Minibinder against a bacterial GAF domain protein: what each mutation did at the interface

Target, a bacterial GAF domain-containing protein (possibly one domain of it): MGIGERLDLVRADFARAEGRQPDGIVLLDRSGLIELMDAGATRILDLDPRRELGNAWGDREFDGVHLVIGEGAVAIYEFGVISVEPMIERRPTMNVLEELLRLDSLEDVMTWLGDYFDDQSDGFRGAIALRDEESMVLWAAWPLDQGILMPLRFSVTESRAYRTGQRSYGREFELVSGDDVTVVPVVVDGSVMGLVAWEGSQGAVEEFLPHFGMVLGRFME
Starting binder, a 90-residue minibinder: MSLLERFRRSLEEALKKYGGSRFRITVESDNEEAVREVFREVVGEKEVARVEGIISARFEKDGYRISVILKRSKKGKMQMRMIMVPKKKR

Predicted starting complex, target first:
């Protein structure tokens, strides 16, 4: 009847009852006094076991956790998971199409585009809108909070590029400060499903554009 | 400690550990409002886009290009993904 055996049994019981392993366990004696705090409980509750052993559990409350009080034990379940990961930099020799083909979602595409354009040396100013029925919705912009080249939402008919199905030059939206703006429709299966706009001459955009319709076709609709 | 307070600590630690490199922070929880609270803290008053159930923002702050996405995962949990990319001097 070792305390370690009791801890293992308690973990199994809570896992069965709750459908998930507890992130931490506190064992209580018959009087409700703390008998053991496991490593998870110590970390999550930010308590020192040497100071807490023998103290009453009482009616303690902790933010960010769900506490399940059982017979002689408290199970701790953290709200949410936070993970932090370093990211591998884009390899300069891999071509754009190969990189795009490895992406699994629209959010990965947006992240990739941000990295791709940020890696370019000339400070990309641009925006991408995606179609939502009769409207276009701004999906991404660089910078979003400065110099937006498109409205957040607009009727598709407000865009010359949409109406013509062709590349449009010059001021198309009032948010652009200069005349050096290019807007290109992105066609998927014969329909304009997006618009890409940028200011100035942007080699990175021209390298990306031939593949973007195919990329959108993988994830839209 | 709240999910937001845990996020703030994690971000501070990540900036110390990975400063000068790209990194990603993912926040996921069954408690949808807790994740939305973190998202609002990150995005602040900046404009967001919504397409296909994804809420997103991209902006610059404190020498980083930040990309943030809020969506519901396949498991039904609310998830925020934040990519931090140091800006290169130009």
């Amino acid at each position: 009847m070792g305390i370690g055996e009791r801890l293992d049994l308690v973990r199994a019981d809570f896992a069965r009852a709750e459908g998930r392993q507890p992130d931490g366990i506190v064992l209580l004696d018959r009087s409700g006094l703390i008998e053991l705090m496991d490593a998870g409980a110590t970390r999550i509750l930010d308590l020192d076991p040497r100071r807490e052993l023998g103290n009453a559990w009482g009616d303690r409350e902790f933010d960010g956790v769900h506490l399940v009080i059982g017979e002689g034990a408290v199970a701790i379940y953290e709200f949410g998971v936070i993970s932090v990961e370093p990211m591998i930099e884009r390899r300069p020799t891999m071509n754009v199409l190969e990189e795009l083909l490895r992406l699994d979602s629209l959010e990965d595409v947006m992240t990739w585009l941000g990295d791709y354009f940020d890696d370019q040396s000339d400070g990309f100013r641009g925006a991408i809108a995606l179609r939502d029925e009769e409207s276009m919705v701004l999906w991404a912009a660089w910078p979003l909070d400065q110099g937006i080249l498109m409205p957040l939402r607009f009727s598709v008919t407000e865009s010359r590029a949409y109406r013509t199905g062709q590349r449009s030059y010059g001021r198309e939206f009032e948010l652009v400060s200069g005349d050096d703006v290019t807007v290109v429709p992105v066609v998927v299966d014969g329909s304009v499903m997006g618009l890409v706009a940028w200011e100035g001459s942007q080699g990175a955009v021209e390298e990306f554009l031939p593949h973007f319709g195919m990329v959108l076709g993988r994830f839209m609709e | 400690m709240s999910l937001l307070e845990r996020f703030r600590r994690s971000l501070e630690e990540a900036l110390k550990k990975y400063g000068g490199s790209r990194f990603r922070i993912t926040v996921e929880s069954d408690n949808e409002e807790a994740v939305r609270e973190v998202f609002r803290e990150v995005v602040g008053e900046k404009e967001v886009a919504r397409v296909e159930g994804i809420i997103s923002a991209r902006f610059e702050k404190d020498g980083y290009r930040i990309s943030v996405i809020l969506k519901r995962s396949k498991k039904g949990k609310m998830q925020m993904r934040m990519i931090m990319v140091p800006k290169k001097k130009r």

The site on the target combines a strand running from Glu78 to Pro86, a helix around Leu106 to Asp119, and nearby strands and loops carrying Leu130, Trp139, Leu144 and Met220. It is greasy in places (Ile82, Met87, Met110, Trp139) and rich in acids (Glu85, Glu107, Asp108, Asp115, Asp118). Each structure here is a model, and each verdict on binding is a computed call from how a structure prediction model rated the interface; nothing was measured. "The parent" is the best design so far, and each trial is judged against it.

1. The short version for R6Q/F23N/K71E, made on the starting binder: likely worse binding. The starting binder stayed the parent. Arg6 sits in helix 1, Phe23 in strand 1 and Lys71 in strand 4. Neither version was placed on the target with enough confidence to read contacts, so any reason is loose. Two positive charges were lost, one of them replaced by a negative, which may suit an acidic site poorly. The three mutations can't be separated.

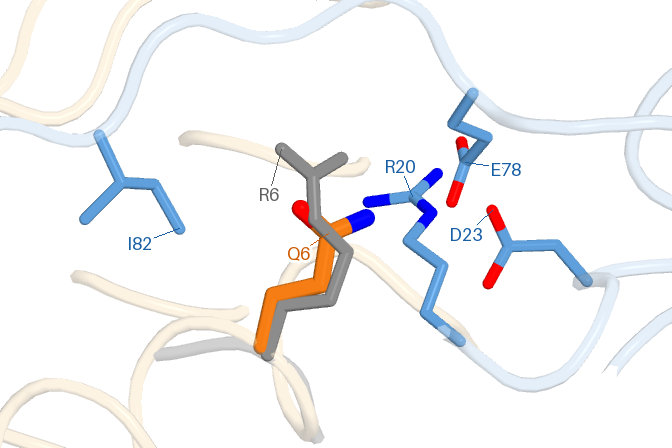
Close-up of R6Q, old side chain gray, new one orange and target residues Arg20, Asp23, Glu78 and Ile82 blue, with the old binder laid onto the new pose. Here and below, any dashes link polar atoms that lie close in one sampled model; the description keeps to bonds found in a majority of the models.

2. If F23G/R58L is made, the binder is predicted to bind the target worse. The parent was unchanged. Phe23 is in strand 1 and Arg58 in strand 3. Again there was no dependable placement before or after, so no contact explains the drop. F23G removed a large aromatic side chain, which may have mattered, but R58L changed at the same time and neither was tested alone.

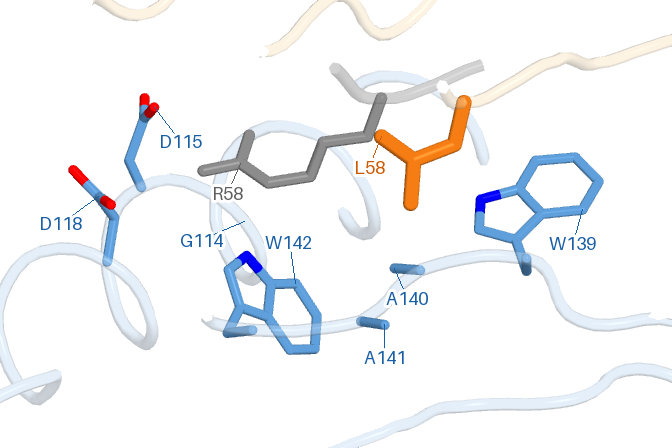
Close-up of R58L, with target residues Gly114, Asp115, Asp118, Trp139, Ala140, Ala141 and Trp142.

3. The predicted effect of V27Y/A57Y/R65Y on binding, judged against the parent, was neutral. The mutations were not carried forward. They put tyrosines in strands 1, 3 and 4, replacing a mid-sized hydrophobic, a tiny side chain and a positive charge. Neither model fixed the binder's position reliably, so the contacts can't say whether the tyrosines did nothing or offset one another.

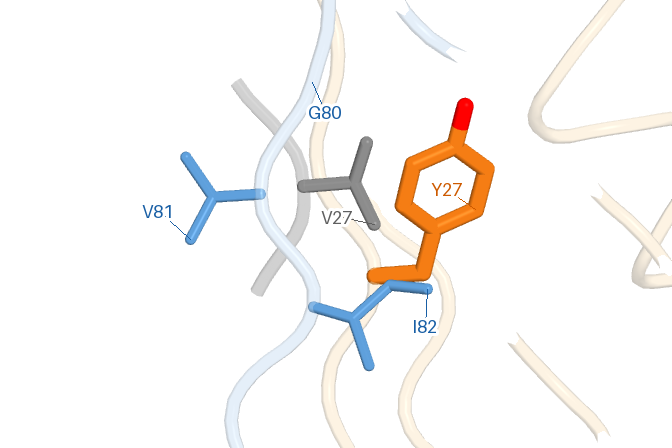
Close-up of V27Y, with target residues Gly80, Val81 and Ile82.

4. The short version for E52R/R58V/I83V: likely much better binding. This became the new parent. The starting binder had no readable contacts, but now there was an interface to inspect. Arg52, in a loop, lay against the target's Met220; Val58, in strand 3, against Leu144; and Val83, in strand 5, against Met87. A plausible reason is that E52R swapped a negative charge for a positive one on an acidic target. The three arrived together, so the credit is shared.

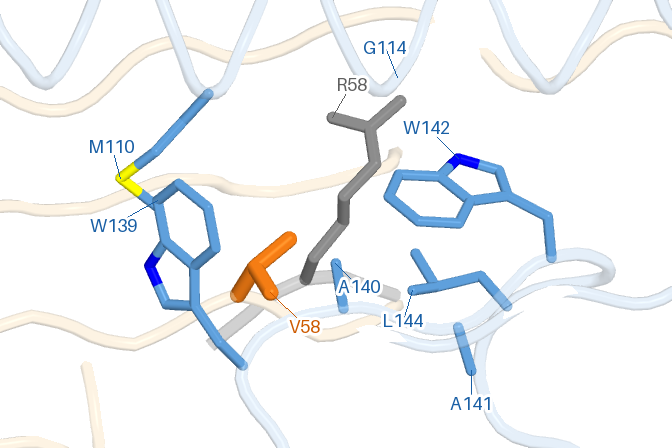
Close-up of R58V, with target residues Met110, Gly114, Trp139, Ala140, Ala141, Trp142 and Leu144.

5. If R22D/T26N/V58L is made, the binder is predicted to bind the target far worse. The parent stayed. In it, Arg22 paired backbone to backbone with the target's Met87, touched Met87 and Glu89, and formed a salt bridge with Asp115. Thr26 paired with the backbone of Ser83, and Val58 rested on Leu144. None of this survived in a form that could be trusted. Aspartate at 22 would likely repel Asp115 where arginine attracted it, though the other two mutations may have contributed.

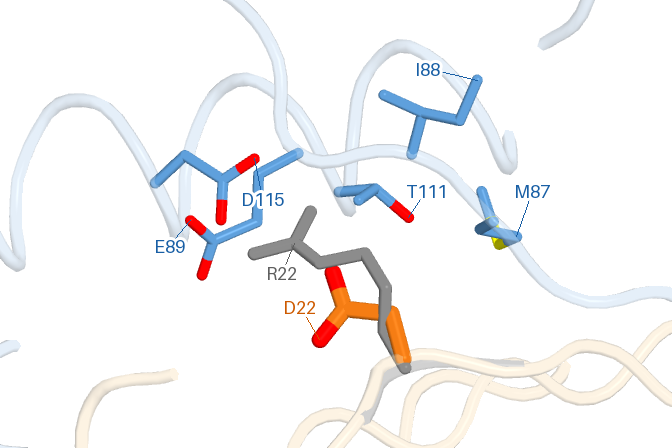
Close-up of R22D, with target residues Met87, Ile88, Glu89, Thr111 and Asp115, the variant laid onto the earlier design's pose.

6. The predicted effect of R52E/F59V/E60D on binding, judged against the parent, was a large reduction. The parent stayed. Arg52 had been in contact with the target's Met220, Phe59 (strand 3) had only grazed Leu144, and Glu60 had lain along Leu144 with its negative charge close to Asp145. The variant had no reliable placement. R52E undid the charge swap of trial 4, which fits the idea that a positive charge suits this loop, but it was not tested alone.

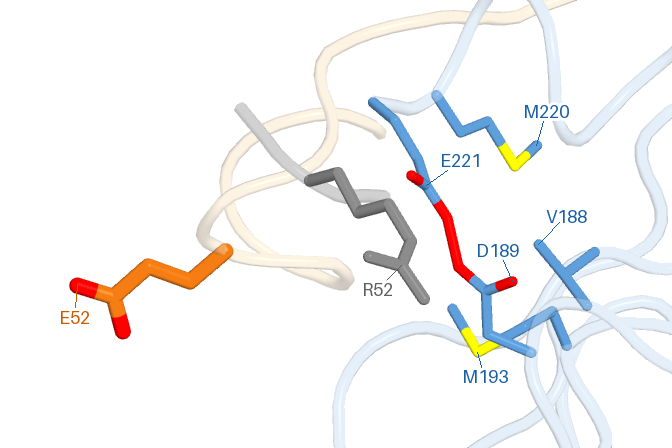
Close-up of R52E, with target residues Val188, Asp189, Met193, Met220 and Glu221, the variant laid onto the earlier design's pose.

7. The short version for R24I/E47D: likely much worse binding. The parent stayed. Position 24, in strand 1, kept its backbone pairing with the target's Glu85 and its contact with Met87, but lost the arginine's salt bridges to Glu85 and Asp108. Asp47, in a loop, gained contact with Leu152. The likely reason is the missing positive charge between two acids, which isoleucine can't replace, though E47D was also present.

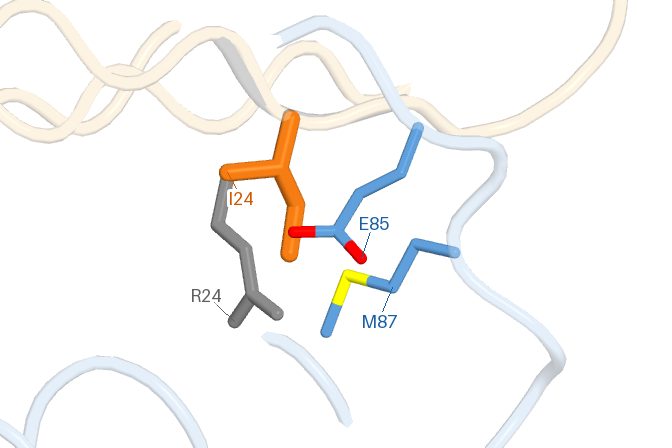
Close-up of R24I, with target residues Glu85 and Met87, the old binder laid onto the new pose.

8. If T26V/S56L/V83I is made, the binder is predicted to bind the target far worse. The parent stayed. Val26 kept the backbone pairing with the target's Ser83. Ser56, in strand 3, had touched Met110 and hydrogen-bonded to Trp139; Leu56 only leaned on Trp139. Ile83 held Met87 and added Glu107, which Arg24 also newly engaged. The lost polar bond at 56 may have hurt, but with contacts gained elsewhere, the model doesn't really explain so large a drop.

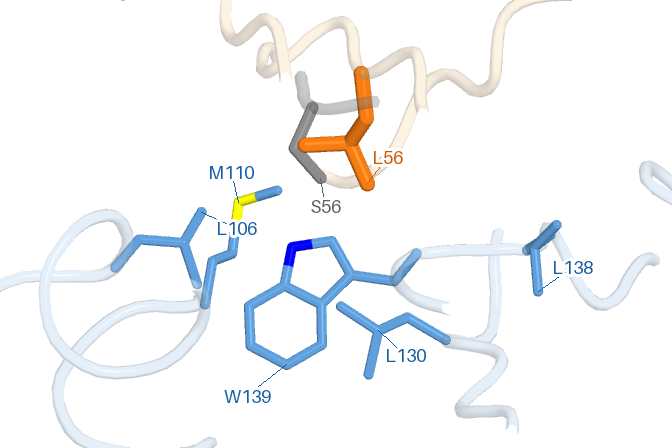
Close-up of S56L, with target residues Leu106, Met110, Leu130, Leu138 and Trp139.

9. The predicted effect of F7Y/R50V/V51K on binding, judged against the parent, was a large reduction. The parent stayed. Phe7 (helix 1) had brushed the target's Ile82, and Arg50 (strand 2) had brushed Asp132. Val51, next to it, had sat firmly against Leu130 and Met220. No trustworthy interface remained. Lysine puts a charge where a hydrophobic side chain met hydrophobic partners, a likely cause, though not an isolated one.

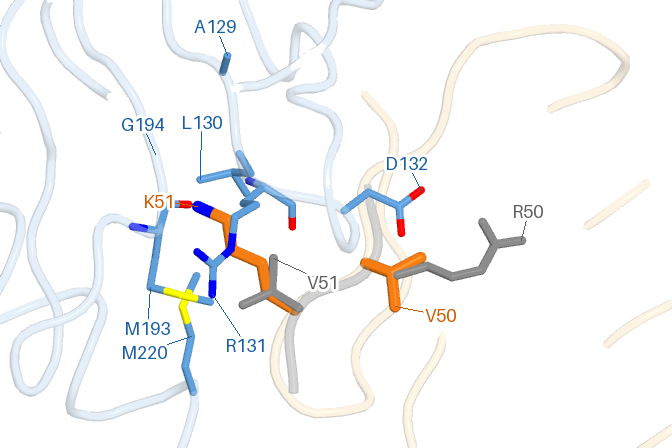
Close-up of V51K and R50V, with target residues Ala129, Leu130, Arg131, Asp132, Met193, Gly194 and Met220, the variant laid onto the earlier design's pose.

10. The short version for R24H/S56M/V83F: likely much worse binding. The parent stayed. Its Arg24 salt bridges to the target's Glu85 and Asp108, its Ser56 hydrogen bond to Trp139 and its Val83 contact with Met87 all disappeared along with any confident placement. Histidine is mostly uncharged at neutral pH, so it is a weak stand-in for arginine beside acids. The larger side chains at 56 and 83 could equally have played a part.

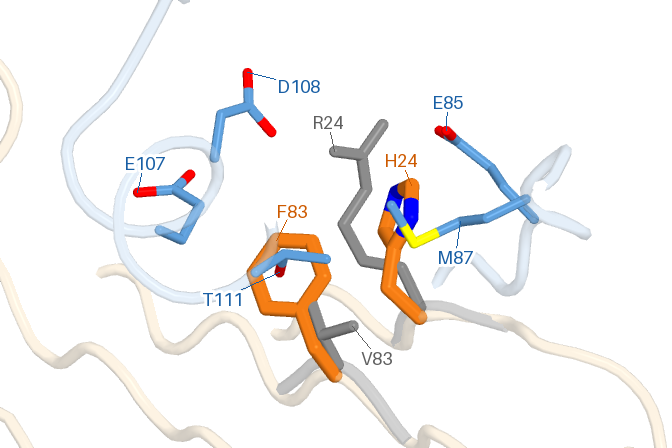
Close-up of R24H and V83F, with target residues Glu85, Met87, Glu107, Asp108 and Thr111, the variant laid onto the earlier design's pose.

11. If R6Y/E28I/D30L is made, the binder is predicted to bind the target far worse. The parent stayed. Arg6 had hydrogen-bonded to the backbone of the target's Gly80; Tyr6 touched Ile82 instead. Ile28 kept the strand pairing with Val81. Leu30, in a loop, gained contact with Arg43 and Glu78, plus a backbone hydrogen bond to Glu78. The whole binder shifted, with Ala14 reaching Val84 and Arg65 leaving Leu144. These swaps look roughly even, so the contacts don't account for the size of the loss.

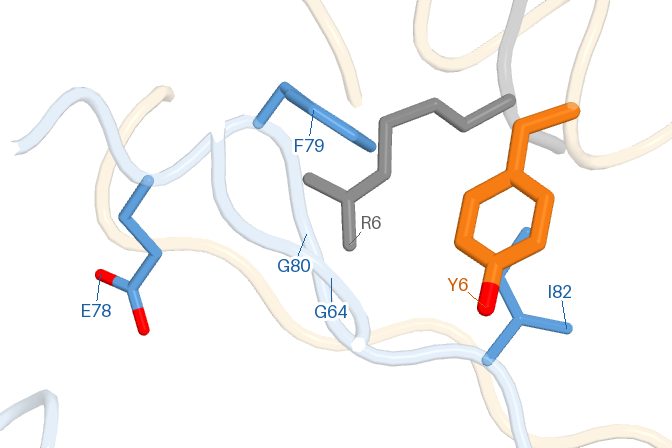
Close-up of R6Y, with target residues Gly64, Glu78, Phe79, Gly80 and Ile82.

12. The predicted effect of D30S/K71R on binding, judged against the parent, was an improvement. This became the new parent. Asp30 had made no lasting contact; Ser30 hydrogen-bonded to the target's Glu78 through both its backbone and its side chain. Lys71 had a salt bridge with Glu107, while Arg71 merely skimmed Leu106 and Phe219. Arg6 also settled against Phe79 and Ile82, and Lys75 against Asp46. A neutral, polar serine probably suits Glu78 better than a like-charged aspartate, but K71R came with it.

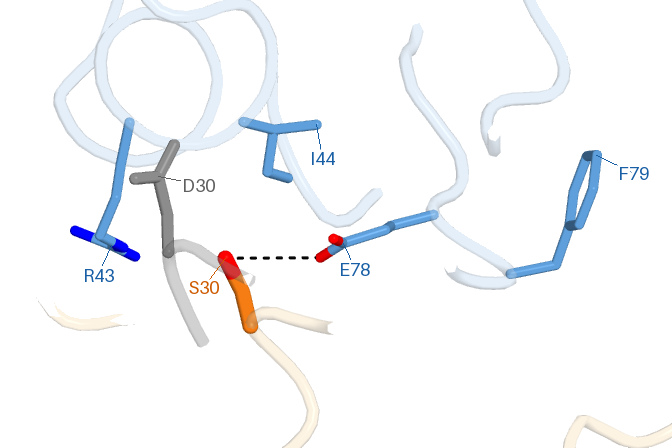
Close-up of D30S, with target residues Arg43, Ile44, Glu78 and Phe79.

13. The short version for R24K/V51I/S56E: likely much worse binding. The parent stayed. Lys24 kept the backbone pairing and the salt bridge with the target's Glu85, but not the one with Asp108. Ile51 lost Val51's hold on Leu130 and Val137. Glu56 gave up Met110 and the hydrogen bond to Trp139, and only skimmed Phe124. The binder shifted, costing Arg22 its salt bridge with Asp115 and Ala49 its contact with Trp139. A charged glutamate is a likely misfit beside Met110, but all three positions lost something.

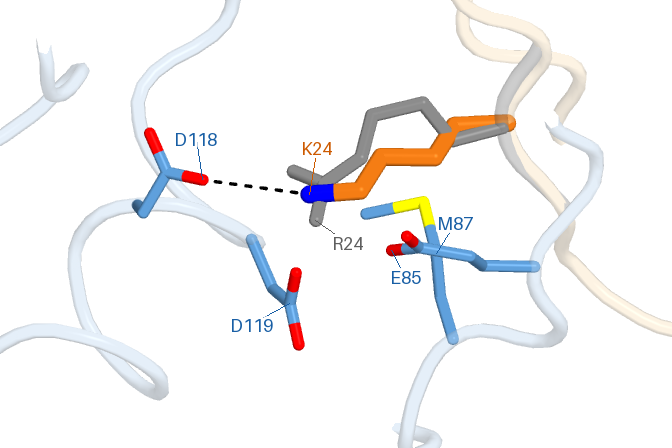
Close-up of R24K, with target residues Glu85, Met87, Asp118 and Asp119, the old binder laid onto the new pose.

14. If R6E/R50K is made, the binder is predicted to bind the target worse. The parent stayed. Arg6 had hydrogen-bonded to the backbone of the target's Phe79 and Gly80 and lain against Phe79 and Ile82; Glu6 just grazed Ile82. Lys50 stayed near Asp132 but lost its light touches on Val137 and Arg153. Asn31 gained a backbone hydrogen bond to Glu78, and Ile54 reached Met220. Reversing the charge at 6 on an acidic site is the likelier problem, though R50K was not ruled out.

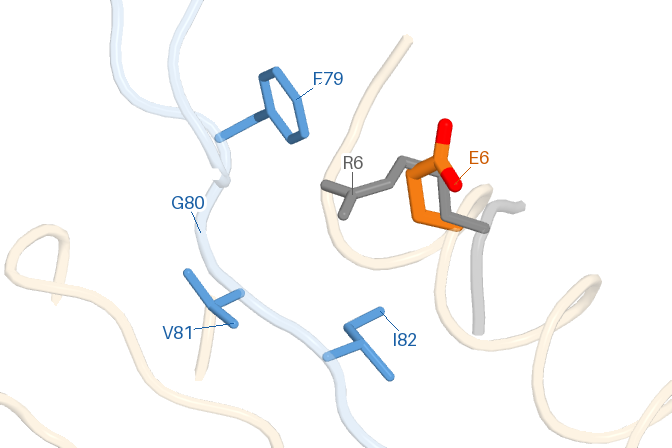
Close-up of R6E, with target residues Phe79, Gly80, Val81 and Ile82.

15. The predicted effect of S10A/E47R/S67I on binding, judged against the parent, was an improvement. This became the new parent. Ala10, in helix 1, grazed the target's Ile82 and Val84 just as Ser10 had. Arg47 hydrogen-bonded to the backbone of Leu138 and sat against Leu152, which Glu47 had hardly reached. Ile67, in strand 4, made solid contact with Met110 and Thr111, where Ser67 had only brushed them. Contacts elsewhere went both ways: Arg71 gained a hydrogen bond to the backbone of Phe219, while Val58 lost Met110. The extra hydrophobic surface at 67 probably helped, but E47R may have too.

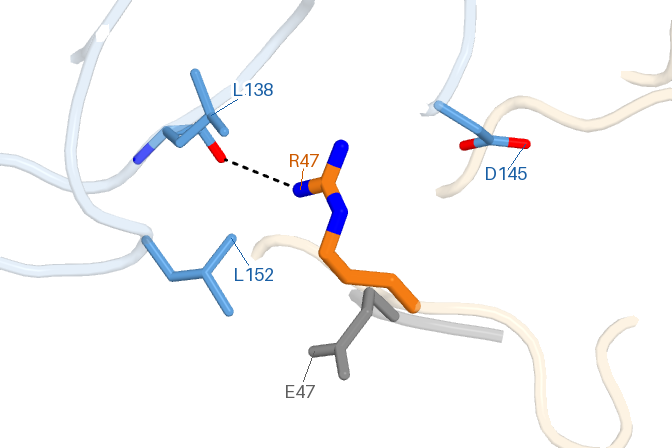
Close-up of E47R, with target residues Leu138, Asp145 and Leu152.

16. The short version for L3Y/A49Y/I54Y: likely much worse binding. The parent stayed. Tyr3, in helix 1, actually gained, adding Phe79, Gly80 and a hydrogen bond to the backbone of Val81 to the existing contact with the target's Ile82. Tyr49 lost Ala49's contact with Trp139, and Tyr54 kept Leu106 but lost Met220. Arg47 also lost its hydrogen bond to Leu138. Tyrosine is probably too bulky at 49, where a tiny alanine had met Trp139, but I54Y could share the blame.

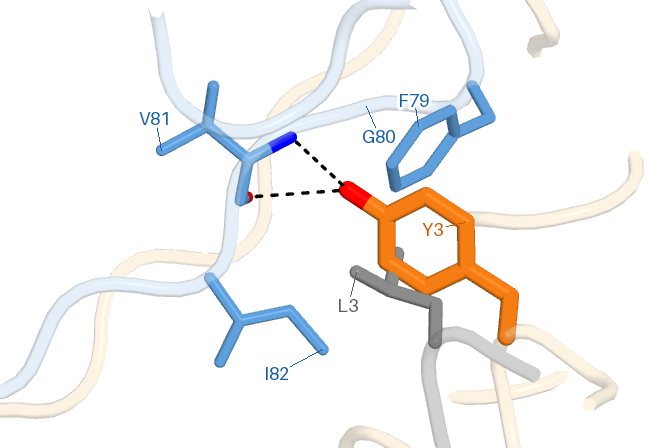
Close-up of L3Y, with target residues Phe79, Gly80, Val81 and Ile82.

The overall best was the design from trial 15, predicted to bind far better than the starting binder, with a confidently modelled interface.
Final binder: MSLLERFRRALEEALKKYGGSRFRITVESSNEEAVREVFREVVGEKRVARVRGIISAVFEKDGYRIIVILRRSKKGKMQMRMVMVPKKKR

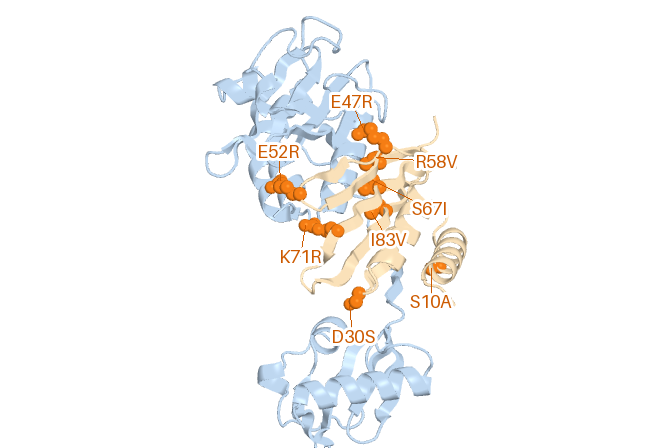
The whole final complex, target pale blue and binder pale orange, with the side chains that differ from the start as orange spheres.

What does this target want from a binder? The predictions favor a strand (22 to 28) that pairs with the target's Val81 to Met87. That pairing persisted in several much weaker variants, so it doesn't seem to be enough by itself.

They also favor positive charge facing the acids. Arg24 looks most demanding: isoleucine, histidine and lysine all came with large predicted losses, though never alone. Arg22 (near Glu89 and Asp115) and Arg52 (by Arg131 and Asp132) fit the same picture, and aspartate or glutamate there is best avoided. At 6, glutamine, tyrosine and glutamate all accompanied losses, so arginine is the safer choice.

Hydrophobic side chains of the right size are favored at 51, 54, 58 and 67, facing Leu130, Met220, Leu144 and Met110. Lysine or isoleucine at 51, leucine at 58 and tyrosine at 54 all came with losses. Position 49 seems to want something small beside Trp139. At 83, valine came with a gain, and isoleucine and phenylalanine with losses.

Serine is favored at 56, where leucine, methionine and glutamate all came with large losses, and at 30, beside Glu78. Most mutations were tested in groups, so these are leanings to check one at a time, and at the bench.